# Reading a nanobody interface, one mutant at a time

The starting design is a 114-residue nanobody that sits against a helix and neighbouring strands of its target, a bacterial polymerase nucleotidyl transferase domain-containing protein. All structures and outcomes here are computed predictions, untested by experiment.

Target: MLYTSDTSRQIENIANLLADELNPERIILFGSYAWGVPAKDSDLDLLVIVPESDLKPTRRAIKAHRCLIGIPVAVDILVRTKAEVERAKTIPSSLIKKIVEKGKIIF

Starting nanobody: QVQLVESGGGLVQAEGSLRLSCLVSGDIFSSAFLGWYRQAPGKQREFVARINSDGSTHYADSVRGRFTISKDNSKKTLYLQMGSLQPEDTAVYYCRLVYFGDYWGQGTQVTVSS

The predicted pose of the binder on its target:
Amino acid sequence: MLYTSDTSRQIENIANLLADELNPERIILFGSYAWGVPAKDSDLDLLVIVPESDLKPTRRAIKAHRCLIGIPVAVDILVRTKAEVERAKTIPSSLIKKIVEKGKIIF
Amino acid sequence: QVQLVESGGGLVQAEGSLRLSCLVSGDIFSSAFLGWYRQAPGKQREFVARINSDGSTHYADSVRGRFTISKDNSKKTLYLQMGSLQPEDTAVYYCRLVYFGDYWGQGTQVTVSS
Repeated sequence: MLYTSDTSRQIENIANLLADELNPERIILFGSYAWGVPAKDSDLDLLVIVPESDLKPTRRAIKAHRCLIGIPVAVDILVRTKAEVERAKTIPSSLIKKIVEKGKIIF
Repeated sequence: QVQLVESGGGLVQAEGSLRLSCLVSGDIFSSAFLGWYRQAPGKQREFVARINSDGSTHYADSVRGRFTISKDNSKKTLYLQMGSLQPEDTAVYYCRLVYFGDYWGQGTQVTVSS
């Protein structure tokens, strides 16, 4: 499902920047842009799955946001390792499970 | 409908070269993230190389300097030029395309004999 050519191009640019910075296995779009109706000021919600990390999740998110400084779109970023995602998938109500099952793969 | 078809695999001597091709059907080729992955027997599938949608390229450390990823938008074909091949490069190689969805080819076998 594509929104506008501008929105799609912005999502592609963000995915390029995150891919360069974090070298992820996958980036998944979730929230209103993936499974709802985004408002004009809605954030882009992204899950970035990396093979491994020595950082705590909040520090991973800071690193991810730094590569997006200057981008005119508000983005919320979760960065999780493959192992963390696999564990979260065993929890029925976890947000991560919903993202993996219902999100839109953009990387 | 997006379909990916790999070709170019085969048996090659160590230090040899091969070029893999991945023909993509569909209009999204030029806008997509494109990559090569490989899976050796008993191992997990691993990243080899990718071209991001902006044209920038990235390589796994194990292949940097030996492999070159490229594409031809007019032919909708992704390439992997593999040089200085070693037995450890033996695997099934998969083409991957990402554009608001995740698409994989069926794979092509590369076998490097010593």

Numbering runs sequentially along each chain, without an antibody scheme. The binder's CDR1 and CDR2 loops face the target helix around N16 and D20, while CDR3 lies along the target strand from K104 to F107. This design is the current lead until a mutant improves on it.

## 1. R50→V + V98→W

Problem: Binder R50, in CDR2, hydrogen-bonds to target N23 and rests against F107. Binder V98, in CDR3, contacts target I105, I106 and F107. With R50→V + V98→W, is predicted binding tightened or loosened?

Solution: Greatly loosened, by the look of it. No reliable pose emerges. Losing arginine's contacts or crowding the strand with tryptophan could each be responsible.

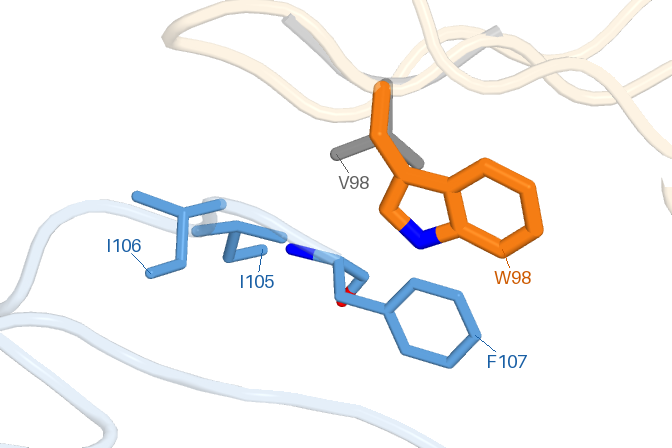
V98→W overlaid on the earlier pose, with the old side chain gray, the new one orange, and target I105, I106 and F107 blue. Here and below, any dashes link polar atoms that lie close in one sampled model; a bond that most other predictions lack is treated as absent in the text.

## 2. Y99→D + F100→Y

Problem: In CDR3, Y99 grazes target E12 and I105. Binder F100 nestles among target S8, I11, K104 and I106, its backbone hydrogen-bonded to I105. Does Y99→D + F100→Y retain less affinity than the current lead?

Solution: Yes, it is predicted to retain far less. Its placement becomes uncertain. Aspartate may repel target E12, or tyrosine's hydroxyl may fit poorly among the isoleucines.

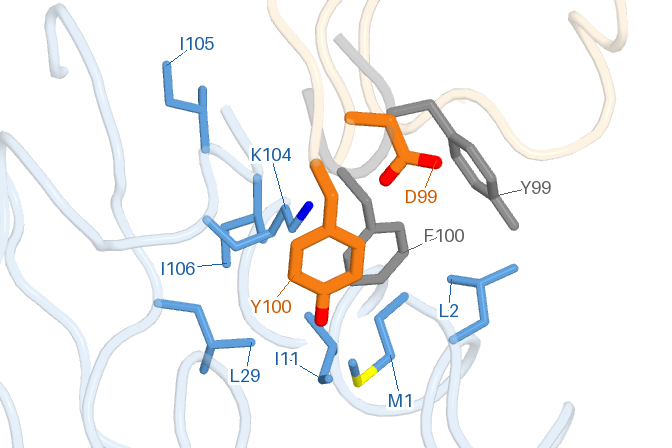
Y99→D + F100→Y overlaid on the earlier pose, near target I11, I105 and I106.

## 3. R50→T + S53→N

Problem: Binder R50 contacts target N23 and F107, while its CDR2 neighbour S53 hydrogen-bonds to target N16. How does binding shift, if at all, with R50→T + S53→N?

Solution: Predicted binding shifts sharply downward, leaving no dependable pose. Threonine probably cannot match arginine's reach, though the larger asparagine may also interfere.

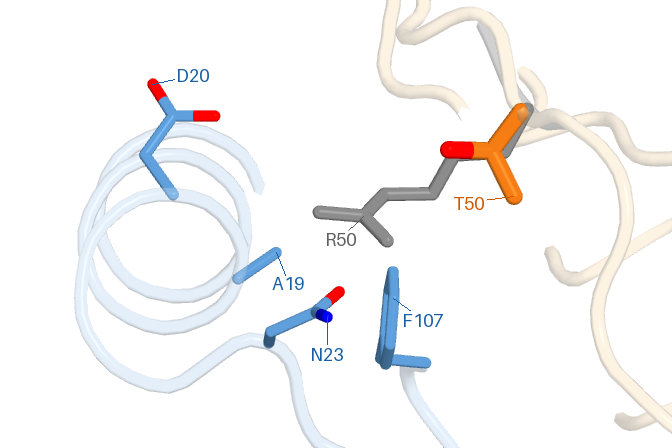
R50→T overlaid on the earlier pose, near target N23 and F107.

## 4. R50→P

Problem: Binder R50 spans target N23 and F107. Is binding enhanced by R50→P alone?

Solution: No, modelled binding is severely diminished, and the nanobody finds no settled position. Proline lacks arginine's reach and hydrogen-bond donors, and may also distort the binder's backbone.

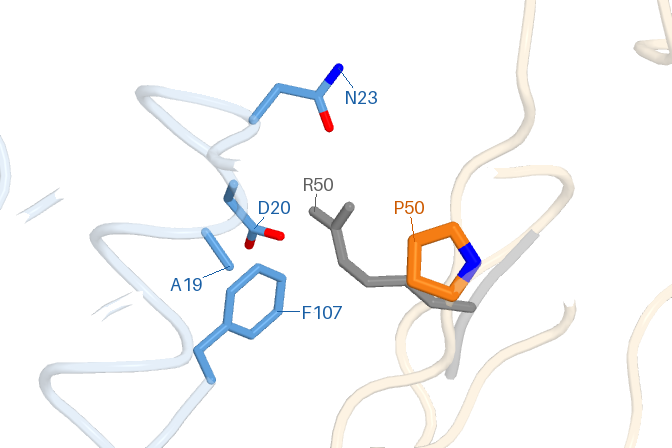
R50→P overlaid on the earlier pose, near target N23 and F107.

## 5. R96→H + D102→E

Problem: In CDR3, R96 lies near the similarly charged target R26. Binder D102 forms a salt bridge with that same arginine and touches target I105. With R96→H + D102→E, is binding tightened or loosened?

Solution: Tightened, according to the prediction, and this mutant becomes the current lead. H96 makes no lasting contact, while E102 keeps both of aspartate's. Relief of charge repulsion or glutamate's longer reach may explain the gain, which comes despite lost hydrogen bonds from binder N52 to target D20 and from the binder's S53 backbone to target N16.

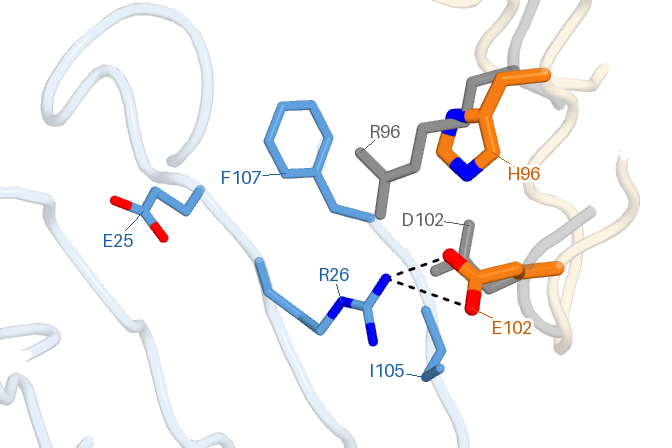
R96→H + D102→E beside target R26 and I105.

## 6. R50→V

Problem: In the current lead, R50 leans on target F107. Does the R50→V mutant retain less affinity?

Solution: Yes, far less is expected, and no convincing pose remains. Valine is damaging even without tryptophan at binder position 98, which suggests that a short hydrophobic group cannot replace this arginine.

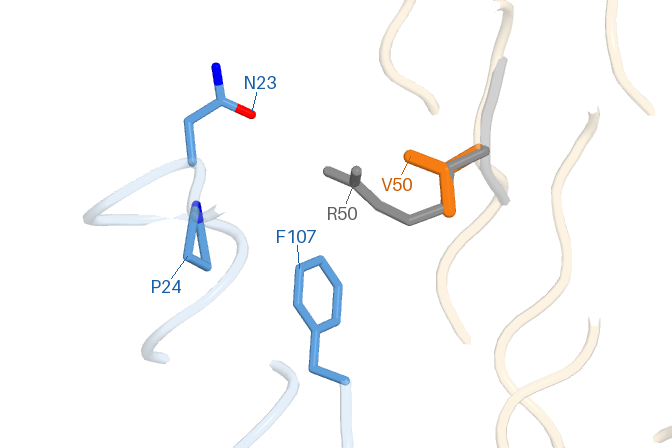
R50→V overlaid on the earlier pose, near target N23, P24 and F107.

## 7. F33→L + F100→M

Problem: In CDR1, F33 covers target A15, N16 and F107. Binder F100 contacts target Y3, S8, I11, K104 and I106. Can you tell how binding shifts with F33→L + F100→M?

Solution: Computed binding shifts steeply downward, with no trustworthy placement. Both replacements are hydrophobic, so the size and flat shape of a ring probably matter at one or both positions.

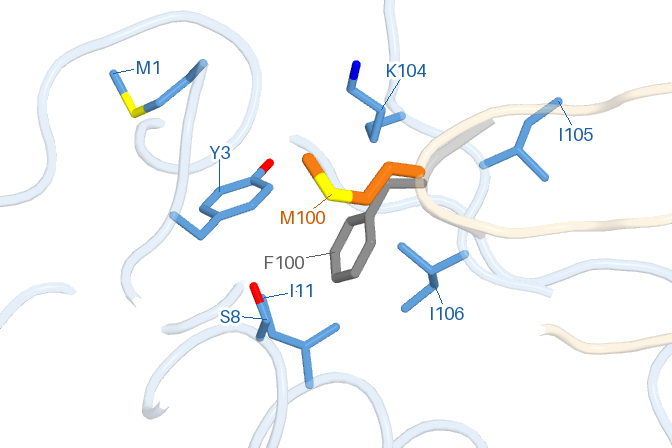
F100→M overlaid on the earlier pose, near target Y3, I11 and I106.

## 8. N52→H

Problem: In CDR2, N52 only brushes target N16, A19 and F107. Is binding enhanced by N52→H?

Solution: No, predicted binding is essentially unaltered, and the mutation is not kept. H52 settles against target F107, and binder Y99 meets target M1, but these contacts apparently add little.

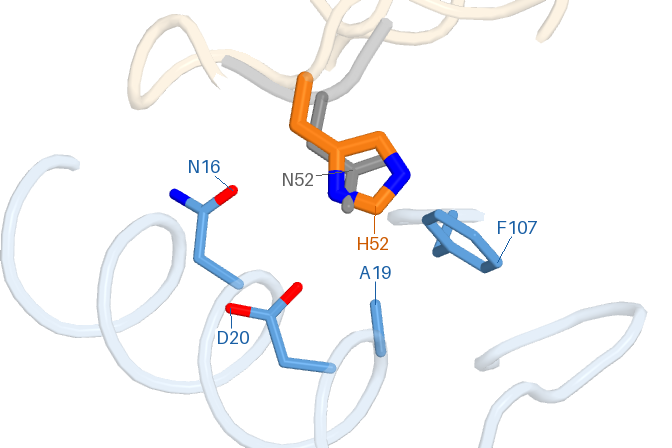
N52→H beside target N16, A19, D20 and F107.

## 9. F100→Y + G101→E

Problem: Binder F100 occupies the patch around target I11 and I106, and binder G101 shares a backbone hydrogen bond with target I105. With F100→Y + G101→E, is binding tightened or loosened?

Solution: Much loosened in the prediction. Y100 keeps target Y3, I11 and I106 and bonds to the I105 backbone, but loses S8 and K104. E101 merely skims target I105. Glycine's small size may be what permits its backbone pairing, though tyrosine could share the blame.

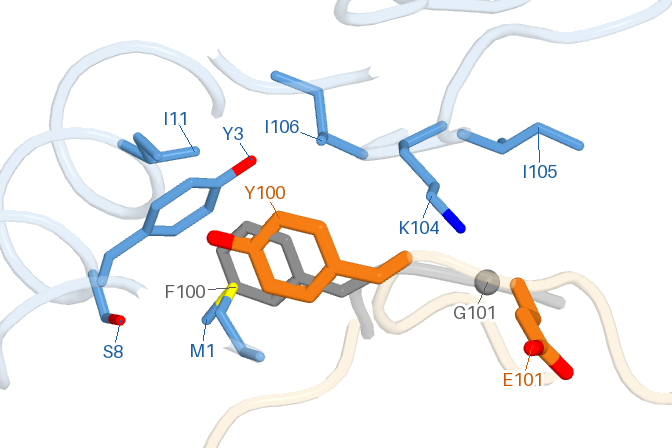
F100→Y + G101→E beside target Y3, I11, I105 and I106.

## 10. D54→G + H58→Y

Problem: In CDR2, D54 touches target N16 and makes a backbone hydrogen bond to it, while binder H58 has no consistent partner. Does D54→G + H58→Y retain less affinity than the current lead?

Solution: No, it is predicted to hold more, and both mutations carry forward. G54 keeps the backbone bond, Y58 lies against target N23, and binder N52, S56 and Y58 all gain hydrogen bonds to target D20. Removing a negative charge may let the loop approach D20, and tyrosine adds reach, but their contributions cannot be separated.

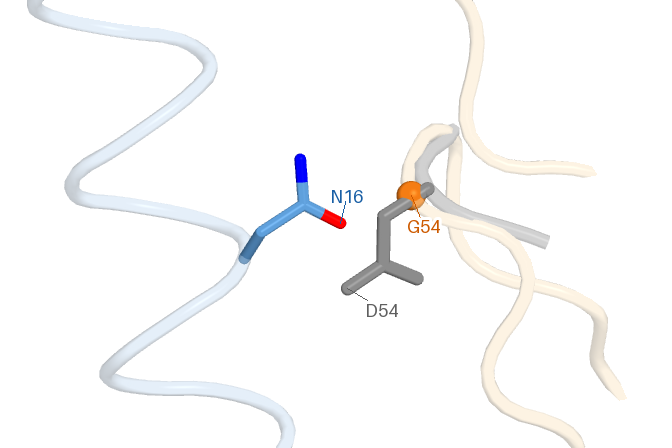
D54→G beside target N16.

## 11. G101→E + E102→D

Problem: Binder G101 pairs with the backbone of target I105, while binder E102 touches that residue and forms a salt bridge with target R26. How does binding shift, if at all, with G101→E + E102→D?

Solution: Modelled binding shifts far downward, and the pose is unresolved. Aspartate makes the salt bridge in the starting design, so losing glycine is the likelier cause.

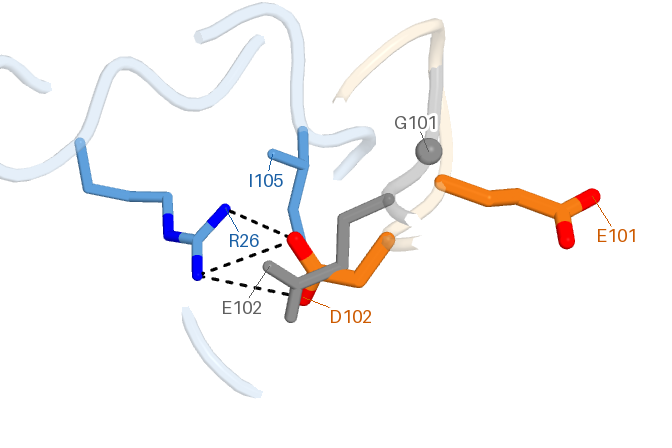
G101→E + E102→D beside target R26 and I105.

## 12. R50→K + E102→R

Problem: Binder R50 engages target N23 and F107, and binder E102 engages target R26 and I105. Is binding enhanced by R50→K + E102→R?

Solution: No, expected binding is greatly diminished, with no clear docking position. R102 probably repels target R26, and lysine may imitate arginine's broad, flat tip poorly despite keeping its charge.

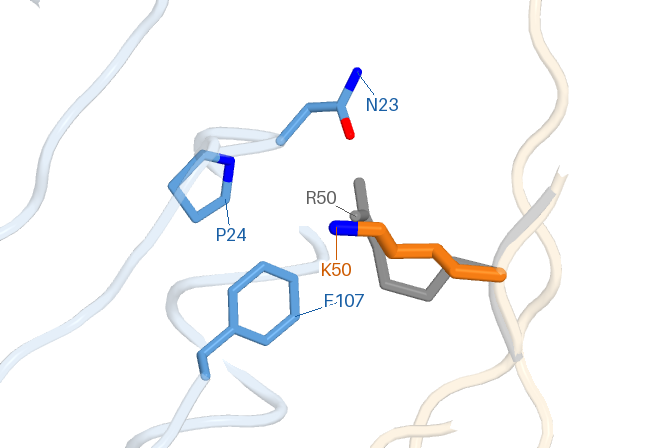
R50→K overlaid on the earlier pose, near target N23, P24 and F107.

## 13. F33→V + R50→Y

Problem: Binder F33 and R50 share target F107, the former also touching target A15 and N16 and the latter bonding to N23. With F33→V + R50→Y, is predicted binding tightened or loosened?

Solution: Drastically loosened, it appears. No credible pose is found. Valine may leave a gap against the helix, while rigid tyrosine may miss arginine's contacts.

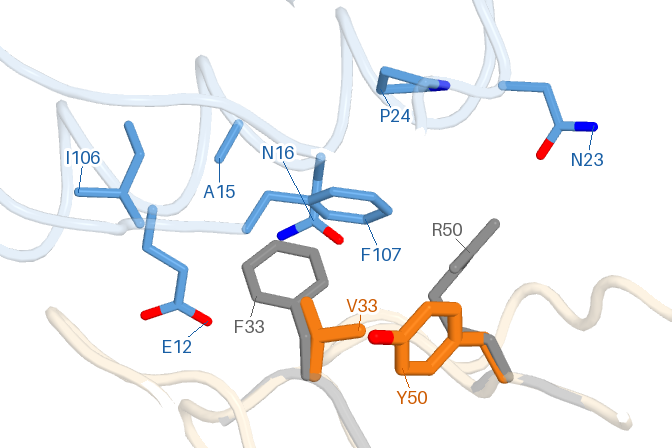
F33→V + R50→Y overlaid on the earlier pose, near target A15, N16, N23 and F107.

## 14. S31→H

Problem: In CDR1, S31 scarcely reaches target E12. Does S31→H retain less affinity than the current lead?

Solution: No, its computed affinity is higher, and the mutation is kept. H31 presses against target R9 and E12 and hydrogen-bonds to both. Histidine reaches farther than serine, and its ring can both donate and accept hydrogen bonds, which plausibly suits this oppositely charged pair.

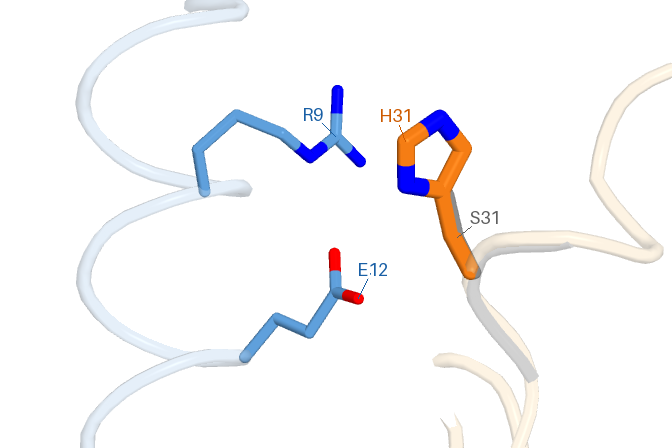
S31→H beside target R9 and E12.

## 15. S56→G

Problem: In CDR2, S56 hydrogen-bonds to target D20. Can you tell how binding shifts, if at all, with S56→G?

Solution: Predicted binding doesn't appreciably shift, so serine stays. G56 gives up the contact, which may be dispensable because other CDR2 residues hold this end of the helix.

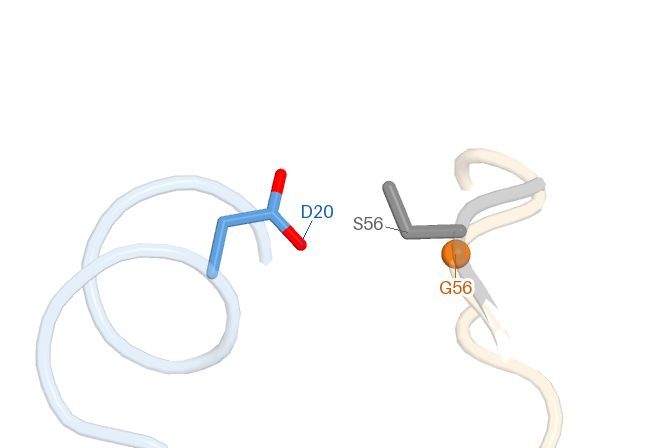
S56→G beside target D20.

## 16. F100→D

Problem: Binder F100 sits among target Y3, S8, I11, K104 and I106. Is binding enhanced by F100→D?

Solution: No, it is heavily diminished in the prediction. D100 makes only glancing contact with target K104 and I105, and binder H31 loses its packing against target R9. A small, charged side chain presumably leaves this largely hydrophobic patch unfilled.

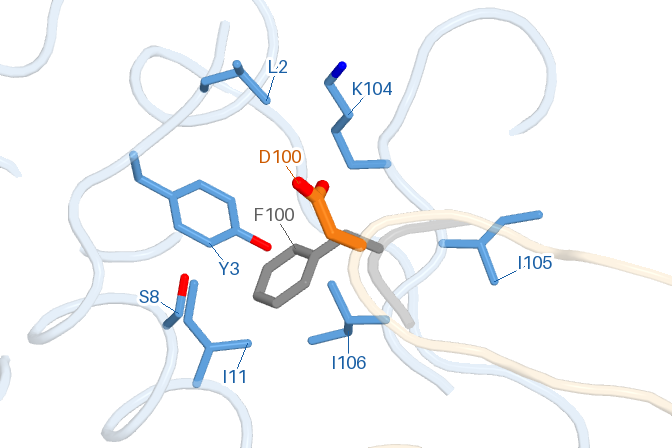
F100→D beside target I11, K104, I105 and I106.

## 17. G54→D + F100→Y

Problem: Binder G54 makes a backbone hydrogen bond to target N16, and binder F100 fills the patch around target I11. With G54→D + F100→Y, is modelled binding tightened or loosened?

Solution: Loosened, by the look of it. D54 touches target N16 without the bond. Y100 contacts target L2, I11 and I106 and bonds to the I105 backbone, but leaves Y3, S8 and K104. Binder S56 loses its bond to target D20, and binder H31 its packing on target R9. Renewed repulsion near D20, a displaced ring, or both could be responsible.

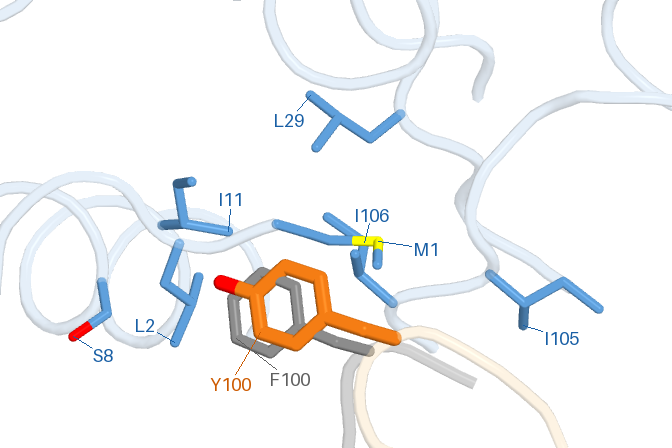
F100→Y beside target L2, I11, I105 and I106.

## What this target wants

The best design is mutant 14, carrying S31→H + D54→G + H58→Y + R96→H + D102→E. It is predicted to bind far better than the start, with a confidently modelled interface.

Final nanobody: QVQLVESGGGLVQAEGSLRLSCLVSGDIFSHAFLGWYRQAPGKQREFVARINSGGSTYYADSVRGRFTISKDNSKKTLYLQMGSLQPEDTAVYYCHLVYFGEYWGQGTQVTVSS

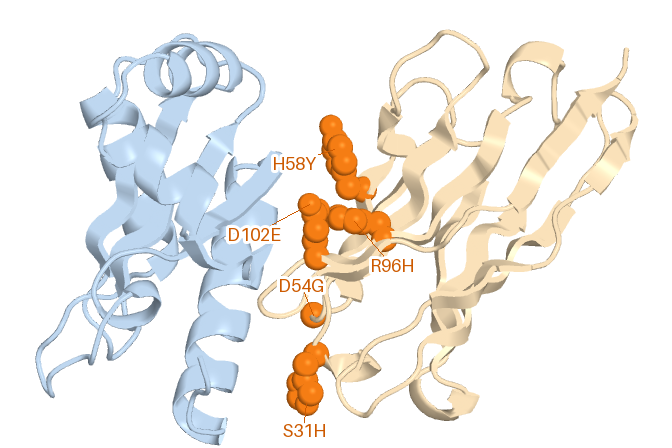
The final complex, with the target pale blue, the binder pale orange and the mutated side chains as orange spheres.

Along the target strand, the predictions favor a binder with compact V98, phenylalanine at 100 for the hydrophobic patch, and glycine at 101 for backbone pairing with target I105. Near target R26, they favor acidic E102 together with a largely neutral residue at 96. Between strand and helix, the binder's aromatic F33 and long R50 share target F107. Every mutant replacing R50 fares far worse, whereas the evidence for binder positions 33, 96, 98, 101 and 102 comes only from paired mutations.

Along the helix, the predictions favor hydrogen-bonding partners: binder H31 for target R9 and E12, binder S53 and G54 for target N16, and binder Y58, which bonds to target N23 in the final design. Binder positions 52 and 56 serve target D20, but each tolerates the one substitution tried. The changes to avoid appear to be shortening R50, removing the aromatic rings at 33 or 100, adding bulk at 101, and placing like charges near target D20 or R26.